Designing a nanobody against a GatB/YqeY domain-containing protein

The target is a GatB/YqeY domain-containing protein from Bacillaceae.

Target sequence: MNEEEAVHVLHREQKQRKDSLHEFKKAGREDLKNEVEEELRILSEYLPEQLAQDELETLVKQTIQEVGASSKSDMGKVMSALMPKVKGKADGAQVNQLVKKHLSS

Starting nanobody, numbered sequentially along the chain: QVQLVETGGGLVQPGGSLRLSCAASGFTISDRYNGWARQVPGKGLEWVSYIDLDGDAFYQDSVKGRFTISRDNAKSTVYLQMNSLKPEDTAVYYCATSSPEDGPLSGRASWGQGTQVTVSS

In silico complex, binder last:
């Protein structure tokens, strides 16, 4: 059941370690920095890499073209094709709003 | 604690109408994506319609102009008005809800038990 809950937990763990990494770099603690970097590498094997804004924009435009969408009334067609591609890699509300923007009627 | 209970399914002739209701509890429906999916016999689950966070409604091409999704926030209820029904609309219809982070049409949506709609002459 809770693969999405597991991803949320893993995202929280990743954030905590990125924050710690920042602090260890500031303190000059190379030993702790290296340990946290390895933990982050392991965590990344279980999390999808997040899409950058320009990557998401490109994927949105590509999907609109693939499904032949031309207006806001085609929103569902675009989202049906797009959501599987971005699962776990982007904030869902951001994706929805970006597609709406591109399909402005 | 999130609960969704669908009602309103049944047997109807082609060209007929049905109104599905989804009673929601355990959350505020206007804070989430709400929608309907259906399980056509022998096929996978497919989305039908959803309402986004701004209250805009969207539809699968095969139901546009025939189906209307709506909600009543005060009653915590989501509706699907289905007109001009066709045999290919025969399916178990599920109400679904998902968080803003998960987005609409999420595979991790919360679901009801479903309600059977059968369109047959």
């Amino acid at each position: 059941m809770n693969e999405e809950e597991a991803v949320h937990v893993l995202h929280r763990e990743q954030k905590q370690r990125k924050d710690s990494l920042h602090e260890f770099k500031k303190a000059g603690r190379e030993d702790l920095k290296n340990e946290v970097e390895e933990e982050l590498r392991i965590l990344s094997e279980y999390l999808p890499e997040q899409l950058a804004q320009d990557e998401l924009e490109t994927l949105v435009k590509q999907t609109i073209q693939e499904v032949g969408a031309s207006s806001k009334s085609d929103m569902g067609k675009v989202m049906s094709a797009l959501m599987p591609k971005v699962k776990g890699k982007a904030d869902g509300a951001q994706v929805n709003q970006l597609v709406k923007k591109h399909l402005s009627s | 604690q999130v609960q969704l209970v669908e009602t309103g399914g049944g047997l109807v002739q082609p060209g007929g109408s049905l109104r599905l209701s989804c009673a929601a509890s355990g959350f505020t429906i206007s804070d989430r994506y709400n929608g309907w999916a259906r399980q056509v016999p022998g096929k996978g689950l497919e989305w039908v319609s959803y309402i986004d966070l701004d209250g805009d409604a969207f539809y699968q091409d095969s139901v546009k102009g025939r189906f209307t999704i709506s909600r009543d926030n005060a009653k915590s209820t989501v509706y699907l008005q289905m007109n001009s029904l066709k045999p290919e609309d025969t399916a178990v219809y599920y109400c679904a809800t998902s968080s803003p982070e998960d987005g609409p049409l999420s595979g991790r949506a919360s679901w009801g038990q479903g309600t059977q709609v059968t369109v047959s002459s």

All structures and outcomes described here come from computation, and none has been measured.

What happens when the nanobody's CDR3 takes Glu101 to Arg and Arg108 to Asp? The pair is predicted to strengthen binding, and this design becomes the reference. Arg101 keeps glutamate's backbone hydrogen bond with target Gly92, adds hydrogen bonds to His11, Gln50 and the Ala90 backbone, and lies against His8, His11 and Asp91. Asp108 turns a like-charge encounter with target Lys87 into a salt bridge. Either substitution could account for the gain.

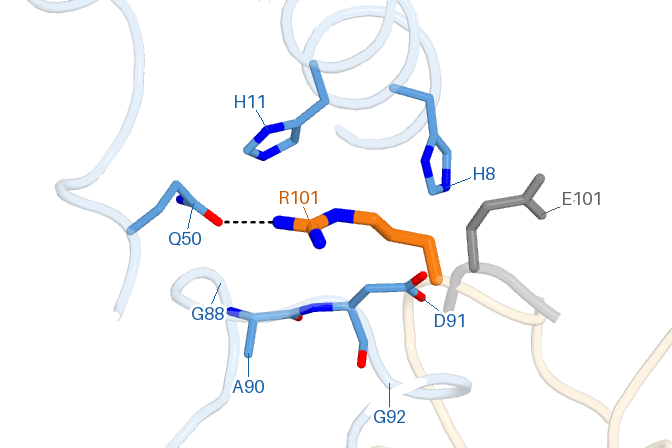
Glu101 to Arg near target His11, Gln50, Asp91 and Gly92, with the old side chain gray, the new one orange and target residues blue. These views use one predicted model apiece and draw its polar contacts as dashes; some don't hold up in repeat predictions, and the text doesn't count them.

How does the reference respond to Leu53 to Lys in CDR2 and Ser99 to Gly in CDR3? Computed binding goes down sharply. The old residues only graze target Ala93 and His8, respectively, and their replacements make no lasting contact. The nanobody shifts: its Arg101 leaves target His11 for Asp19, and its Pro100 loses a backbone bond to target Ala93. Glycine may loosen the loop, though the lysine could also contribute.

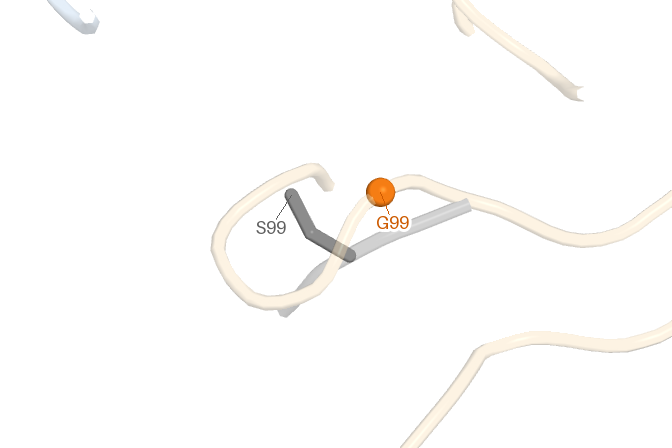
Ser99 to Gly, with no target residue near enough to be drawn.

What about Tyr33 to Phe in CDR1 with Asp102 to Glu in CDR3? This design ranks better and is the new reference. Without the hydroxyl, the ring at 33 still rests on target Asn96 and now meets Ala93, whose methyl group suits a nonpolar neighbor. Glu102 remains peripheral, brushing target Lys15 as well as Met83 and Gly92. Framework Trp47 also gains a hydrogen bond to target Ser80. The substitutions' separate shares are unknown.

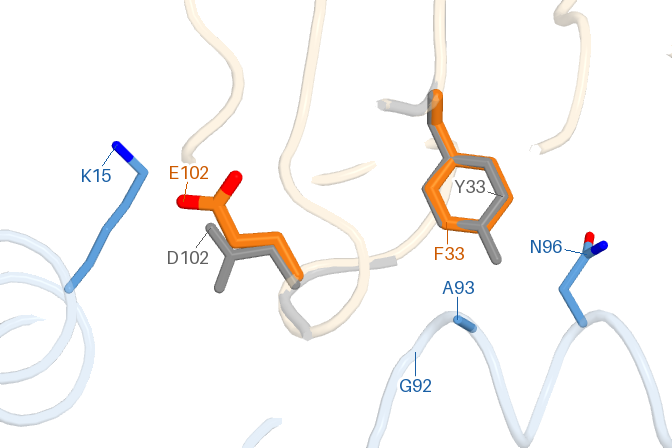
Tyr33 to Phe and Asp102 to Glu beside target Lys15, Gly92, Ala93 and Asn96.

What follows from Asp56 to Lys and Phe58 to His, both in CDR2? They are predicted to impair binding severely. Asp56 forms salt bridges with target Lys72 and Lys100, whereas Lys56 hardly reaches Lys100. Phe58 lies against both of those lysines and Met75, of which histidine keeps only Met75. Bringing a positive charge to this basic patch is a plausible cause.

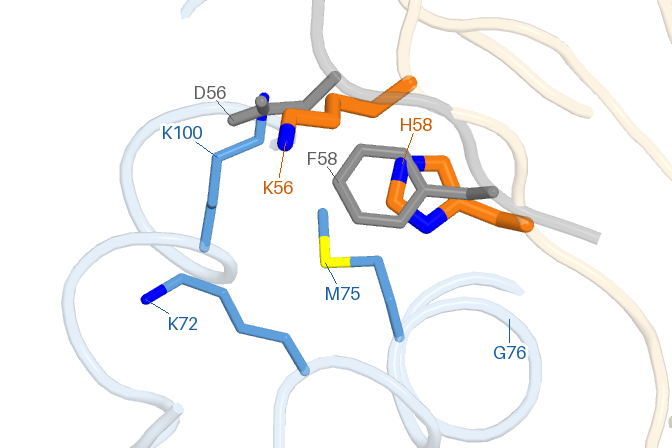
Asp56 to Lys and Phe58 to His near target Lys72, Met75, Gly76 and Lys100.

How does CDR3 fare with Pro100 to Leu and Gly103 to Ala? The design ranks far worse. Leucine loses proline's backbone bond to target Ala93 and makes only glancing contacts. Ala103 settles against target Ser80 and Met83, but the nanobody moves, separating its Phe33 from target Ala93 and its Trp47 from target Ser80. Proline restricts a backbone and glycine permits unusual turns, so either may help shape this loop.

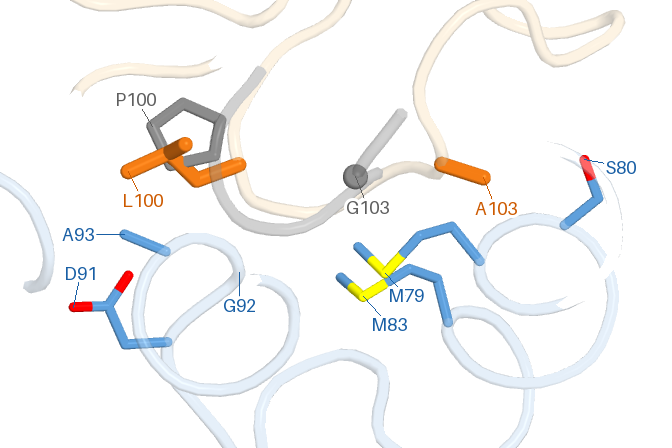
Pro100 to Leu and Gly103 to Ala near target Ser80, Met83, Gly92 and Ala93.

What is the effect of Asp56 to Asn with Gly103 to Pro? Predicted binding weakens greatly. No reliable bound arrangement emerges, so the new contacts are unknown. Asparagine lacks the charge that pairs Asp56 with target Lys72 and Lys100, and proline may stiffen the backbone unfavorably beside target Met83 and Gly92.

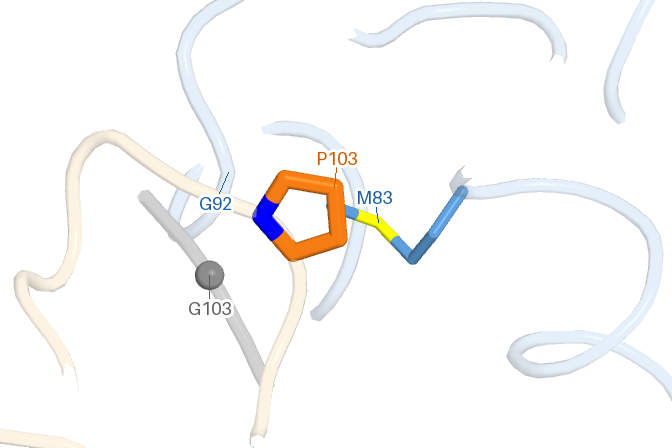
Gly103 to Pro, shown with target Met83 and Gly92.

Where do Tyr50 to Phe and Tyr59 to Asp, in CDR2, leave the design? It ranks worse than the reference. Removing the Tyr50 hydroxyl removes its hydrogen bond to target Asn96, a likely cost. Neither residue at 59 holds a contact, although salt bridges from nanobody Asp56 to target Lys72 and from nanobody Lys64 to target Asp74 disappear.

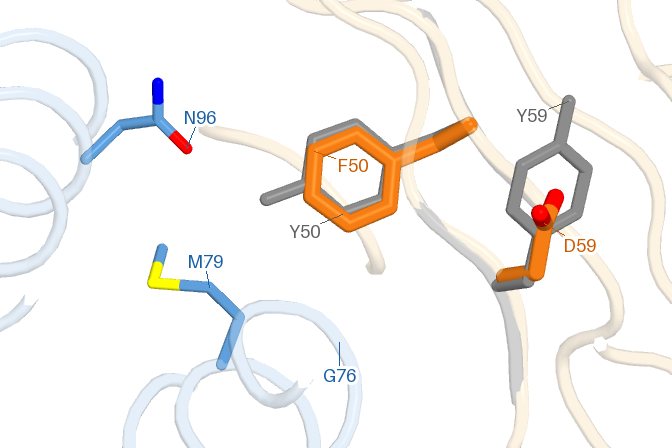
Tyr50 to Phe and Tyr59 to Asp, with target Gly76, Met79 and Asn96.

What comes of Asp52 to Glu in CDR2 and Gly103 to Leu? Computed binding falls steeply, and the model cannot place the nanobody with confidence. Asp52 hydrogen-bonds to target Asn96 and pairs with Lys100; glutamate keeps the charge but may be too long for that geometry. Leucine adds bulk near target Met83, where the loop may have little room.

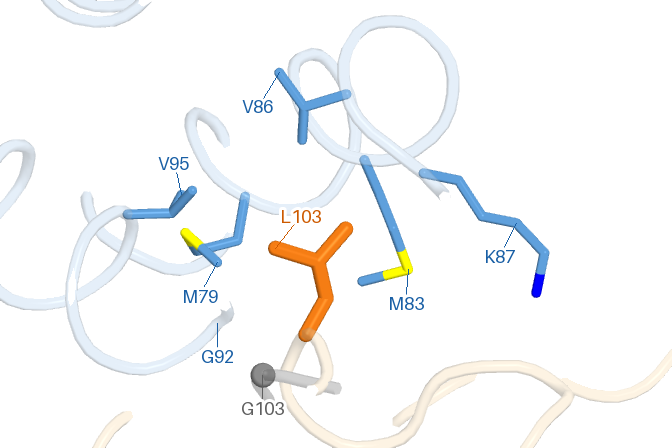
Gly103 to Leu among target Met79, Met83, Lys87, Gly92 and Val95.

How do Phe58 to Asp and Arg101 to Gln compare with the reference? They are predicted to weaken binding. Asp58 keeps target Met75 and hydrogen-bonds to the Gly76 backbone, but gives up the ring's contacts with Lys72 and Lys100. Gln101 retains the backbone bond to target Gly92 and meets Lys18, while losing His11, Gln50 and Asp91. Arginine's reach and charge may be missed.

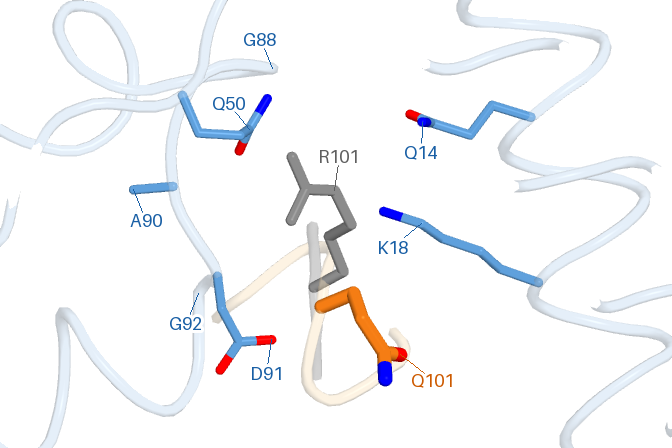
Arg101 to Gln near target Lys18, Gln50, Asp91 and Gly92.

And Asp52 to Trp together with Glu102 to Leu? This design ranks much worse and has no dependable bound structure. Tryptophan is large and neutral, so it cannot reproduce the salt bridge to target Lys100 and may crowd Asn96. Glu102 makes only faint contacts, which makes position 52 the likelier cause, though that is unproven.

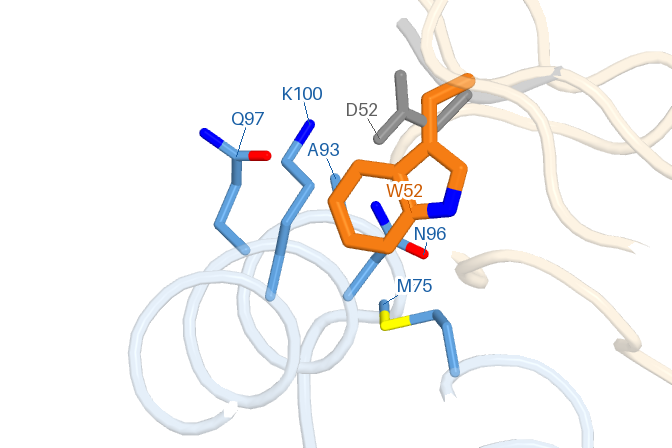
Asp52 to Trp, shown with target Ala93, Asn96, Gln97 and Lys100.

What do Phe33 to Lys and Arg101 to Phe do? They are predicted to weaken binding drastically, leaving the nanobody's placement uncertain. Lysine puts a charge where a ring covers target Ala93 and Asn96. Phenylalanine at 101 has no side-chain donors for target His11 or Gln50. Each position probably receives chemistry it is poorly suited to.

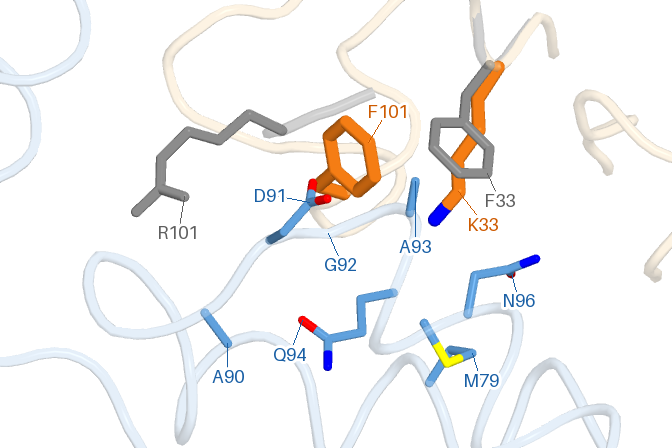
Phe33 to Lys and Arg101 to Phe near target Asp91, Gly92, Ala93 and Asn96.

What results from Phe58 to Met and Arg101 to Leu? Computed binding drops a long way. Met58 still lies against target Met75 and Lys100 but loses Lys72. Leu101 preserves packing with target His11 and Asp91 and the Gly92 backbone bond, yet cannot hydrogen-bond through its side chain to His11 or Gln50. This suggests that filling the space at 101 is insufficient, although Met58 may share the cost.

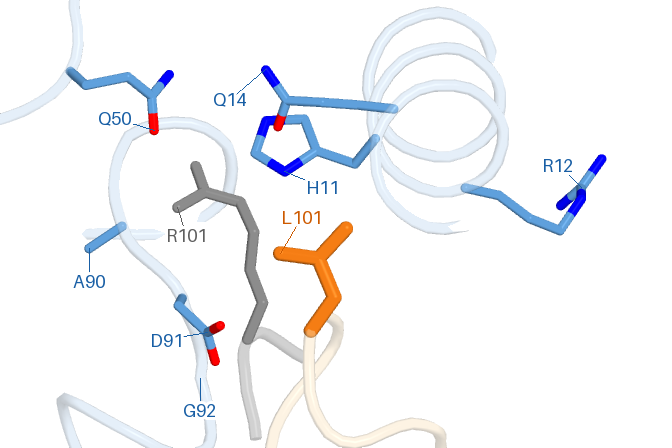
Arg101 to Leu beside target His11, Gln50, Asp91 and Gly92.

How does a design with Phe33 to Leu and Tyr50 to Thr rank? It ranks far worse, and no trustworthy complex is obtained. In the reference both aromatic residues meet target Asn96, one by packing and the other through its hydroxyl. Leucine offers no flat face, and threonine's hydroxyl probably sits too close to the backbone to reach.

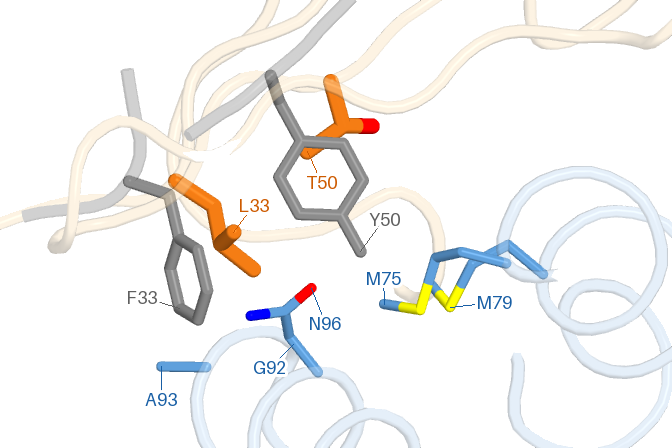
Phe33 to Leu and Tyr50 to Thr near target Met79, Ala93 and Asn96.

What happens with Phe58 to Glu and Pro100 to Thr? The pair is predicted to impair binding heavily. With the bound arrangement unresolved, explanations are tentative. Glutamate might complement target Lys72 and Lys100, but it also brings charge toward the nonpolar Met75. Threonine may relax the loop conformation that presents the backbone at 100 to target Ala93.

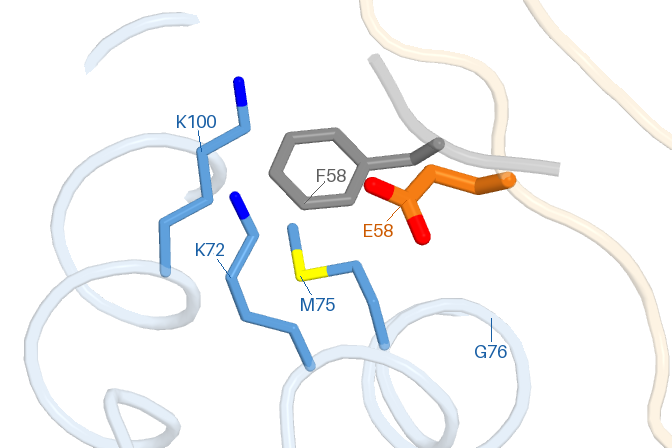
Phe58 to Glu, shown with target Lys72, Met75, Gly76 and Lys100.

What about Arg32 to Asp in CDR1 with Phe58 to Gln? Computed binding goes down. Asp32 removes a positive charge near target Lys15 but finds no partner. Gln58 keeps target Met75 and hydrogen-bonds to the backbone of Lys72 and Gly76. Meanwhile nanobody Trp47 loses its bond to target Ser80, and nanobody Asp56 its bridge to target Lys72. The new polar contacts apparently do not compensate.

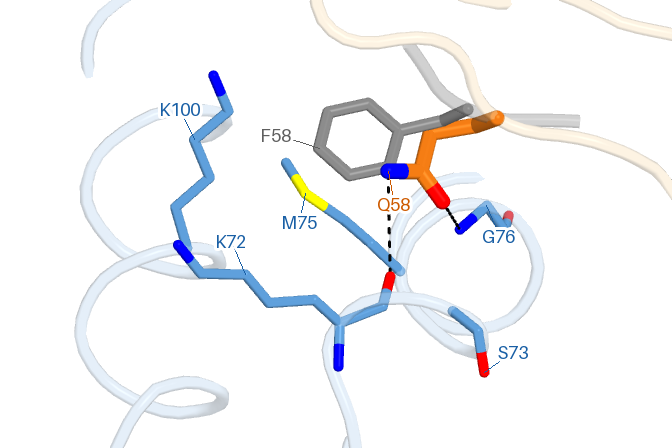
Phe58 to Gln near target Lys72, Met75, Gly76 and Lys100.

How do Asp54 to Trp and Tyr59 to Ser, in CDR2, affect the design? Predicted binding is essentially unchanged, and the reference stays. Asp54 hydrogen-bonds to target Gln97 and pairs with Lys100, while tryptophan instead lies across Ala93 and Gln97. Position 59 again has no lasting contact. The added packing may offset the lost polar interactions.

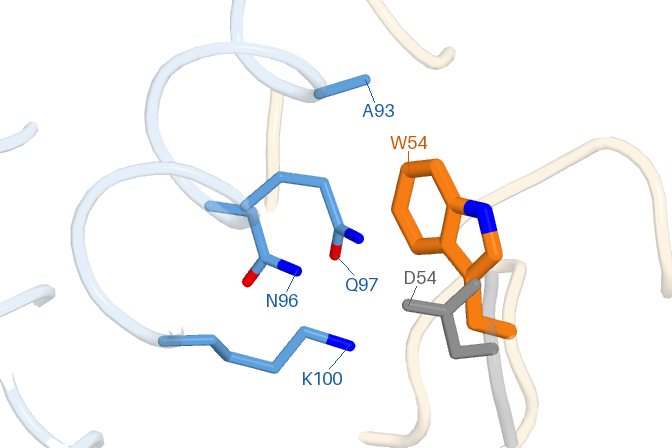
Asp54 to Trp beside target Ala93, Asn96, Gln97 and Lys100.

What follows from Phe58 to Val and Asp108 to Met? They are predicted to improve binding, and this design becomes the reference. Val58 keeps only target Met75. Asp108 has by now only a faint contact with target Lys87, and methionine has none that persists. These local contacts do not explain the gain. Elsewhere, nanobody Phe33 and Pro100 engage target Gly92, and the nanobody's Ser106 backbone bonds to target Lys87. Salt bridges to target Lys72 and Asp74 are lost, so they appear dispensable.

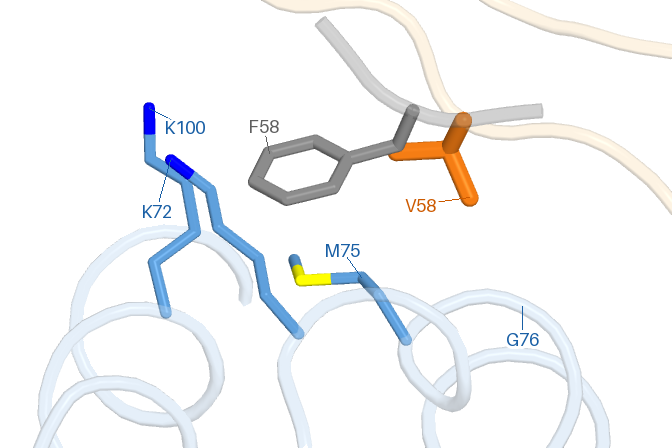
Phe58 to Val near target Lys72, Met75, Gly76 and Lys100.

What is the outcome of Gly103 to Tyr and Leu105 to Trp in CDR3? The design ranks far below the reference. Tyr103 presses against target Met79, Met83 and Gly92, while Trp105 trades leucine's contacts with Met79 and Ser80 for Met83. Nanobody Phe33 and Pro100 lose their new contacts with target Gly92, and nanobody Arg101 its bond to target Gln50. The large rings probably displace the loop.

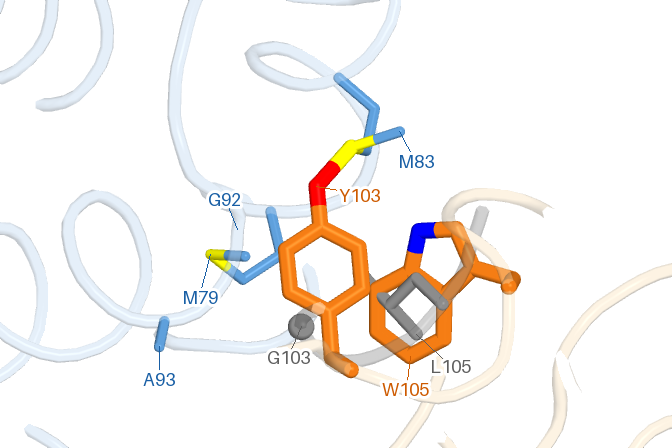
Gly103 to Tyr and Leu105 to Trp near target Met79, Met83, Gly92 and Ala93.

The best design overall carries Tyr33 to Phe, Phe58 to Val, Glu101 to Arg, Asp102 to Glu and Arg108 to Met. It ranks far better than the start, and its interface is modelled with confidence.

Final sequence: QVQLVETGGGLVQPGGSLRLSCAASGFTISDRFNGWARQVPGKGLEWVSYIDLDGDAVYQDSVKGRFTISRDNAKSTVYLQMNSLKPEDTAVYYCATSSPREGPLSGMASWGQGTQVTVSS

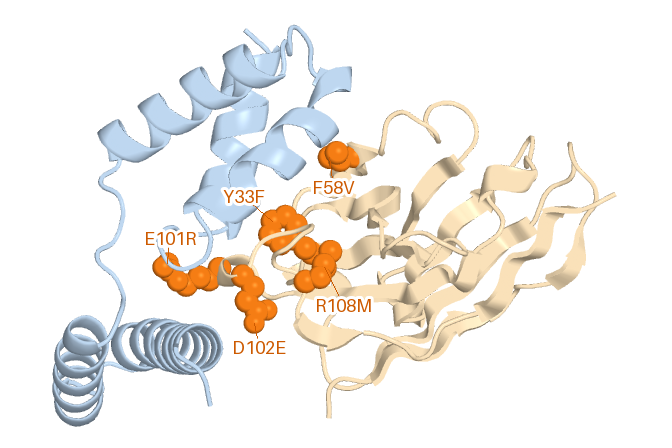
The whole final complex, with the target pale blue, the nanobody pale orange and side chains that differ from the start as orange spheres.

The predictions favor a nanobody that surrounds target Asn96 with a nonpolar ring at 33, a tyrosine hydroxyl at 50 and a short acid at 52. Nanobody Asp52 and Asp56 complement target Lys100, while 54 tolerates tryptophan in place of its acid. At 58, a small hydrophobic side chain against target Met75 is enough. Framework Trp47 adds a hydrogen bond to target Ser80.

In CDR3, the predictions favor Arg101, reaching target His11, Gln50 and Asp91, within a loop that keeps Ser99, Pro100 and Gly103 and makes backbone bonds to target Gly92 and Ala93. Nanobody Pro104 and Leu105 supply compact nonpolar cover around target Met79, and position 108 needs no salt bridge.

Because substitutions come in pairs, each warning is an inference: avoid replacing Gly103 or Pro100, enlarging Asp52, neutralizing or reversing Asp56, removing the rings at 33 and 50, or giving up Arg101's hydrogen bonds.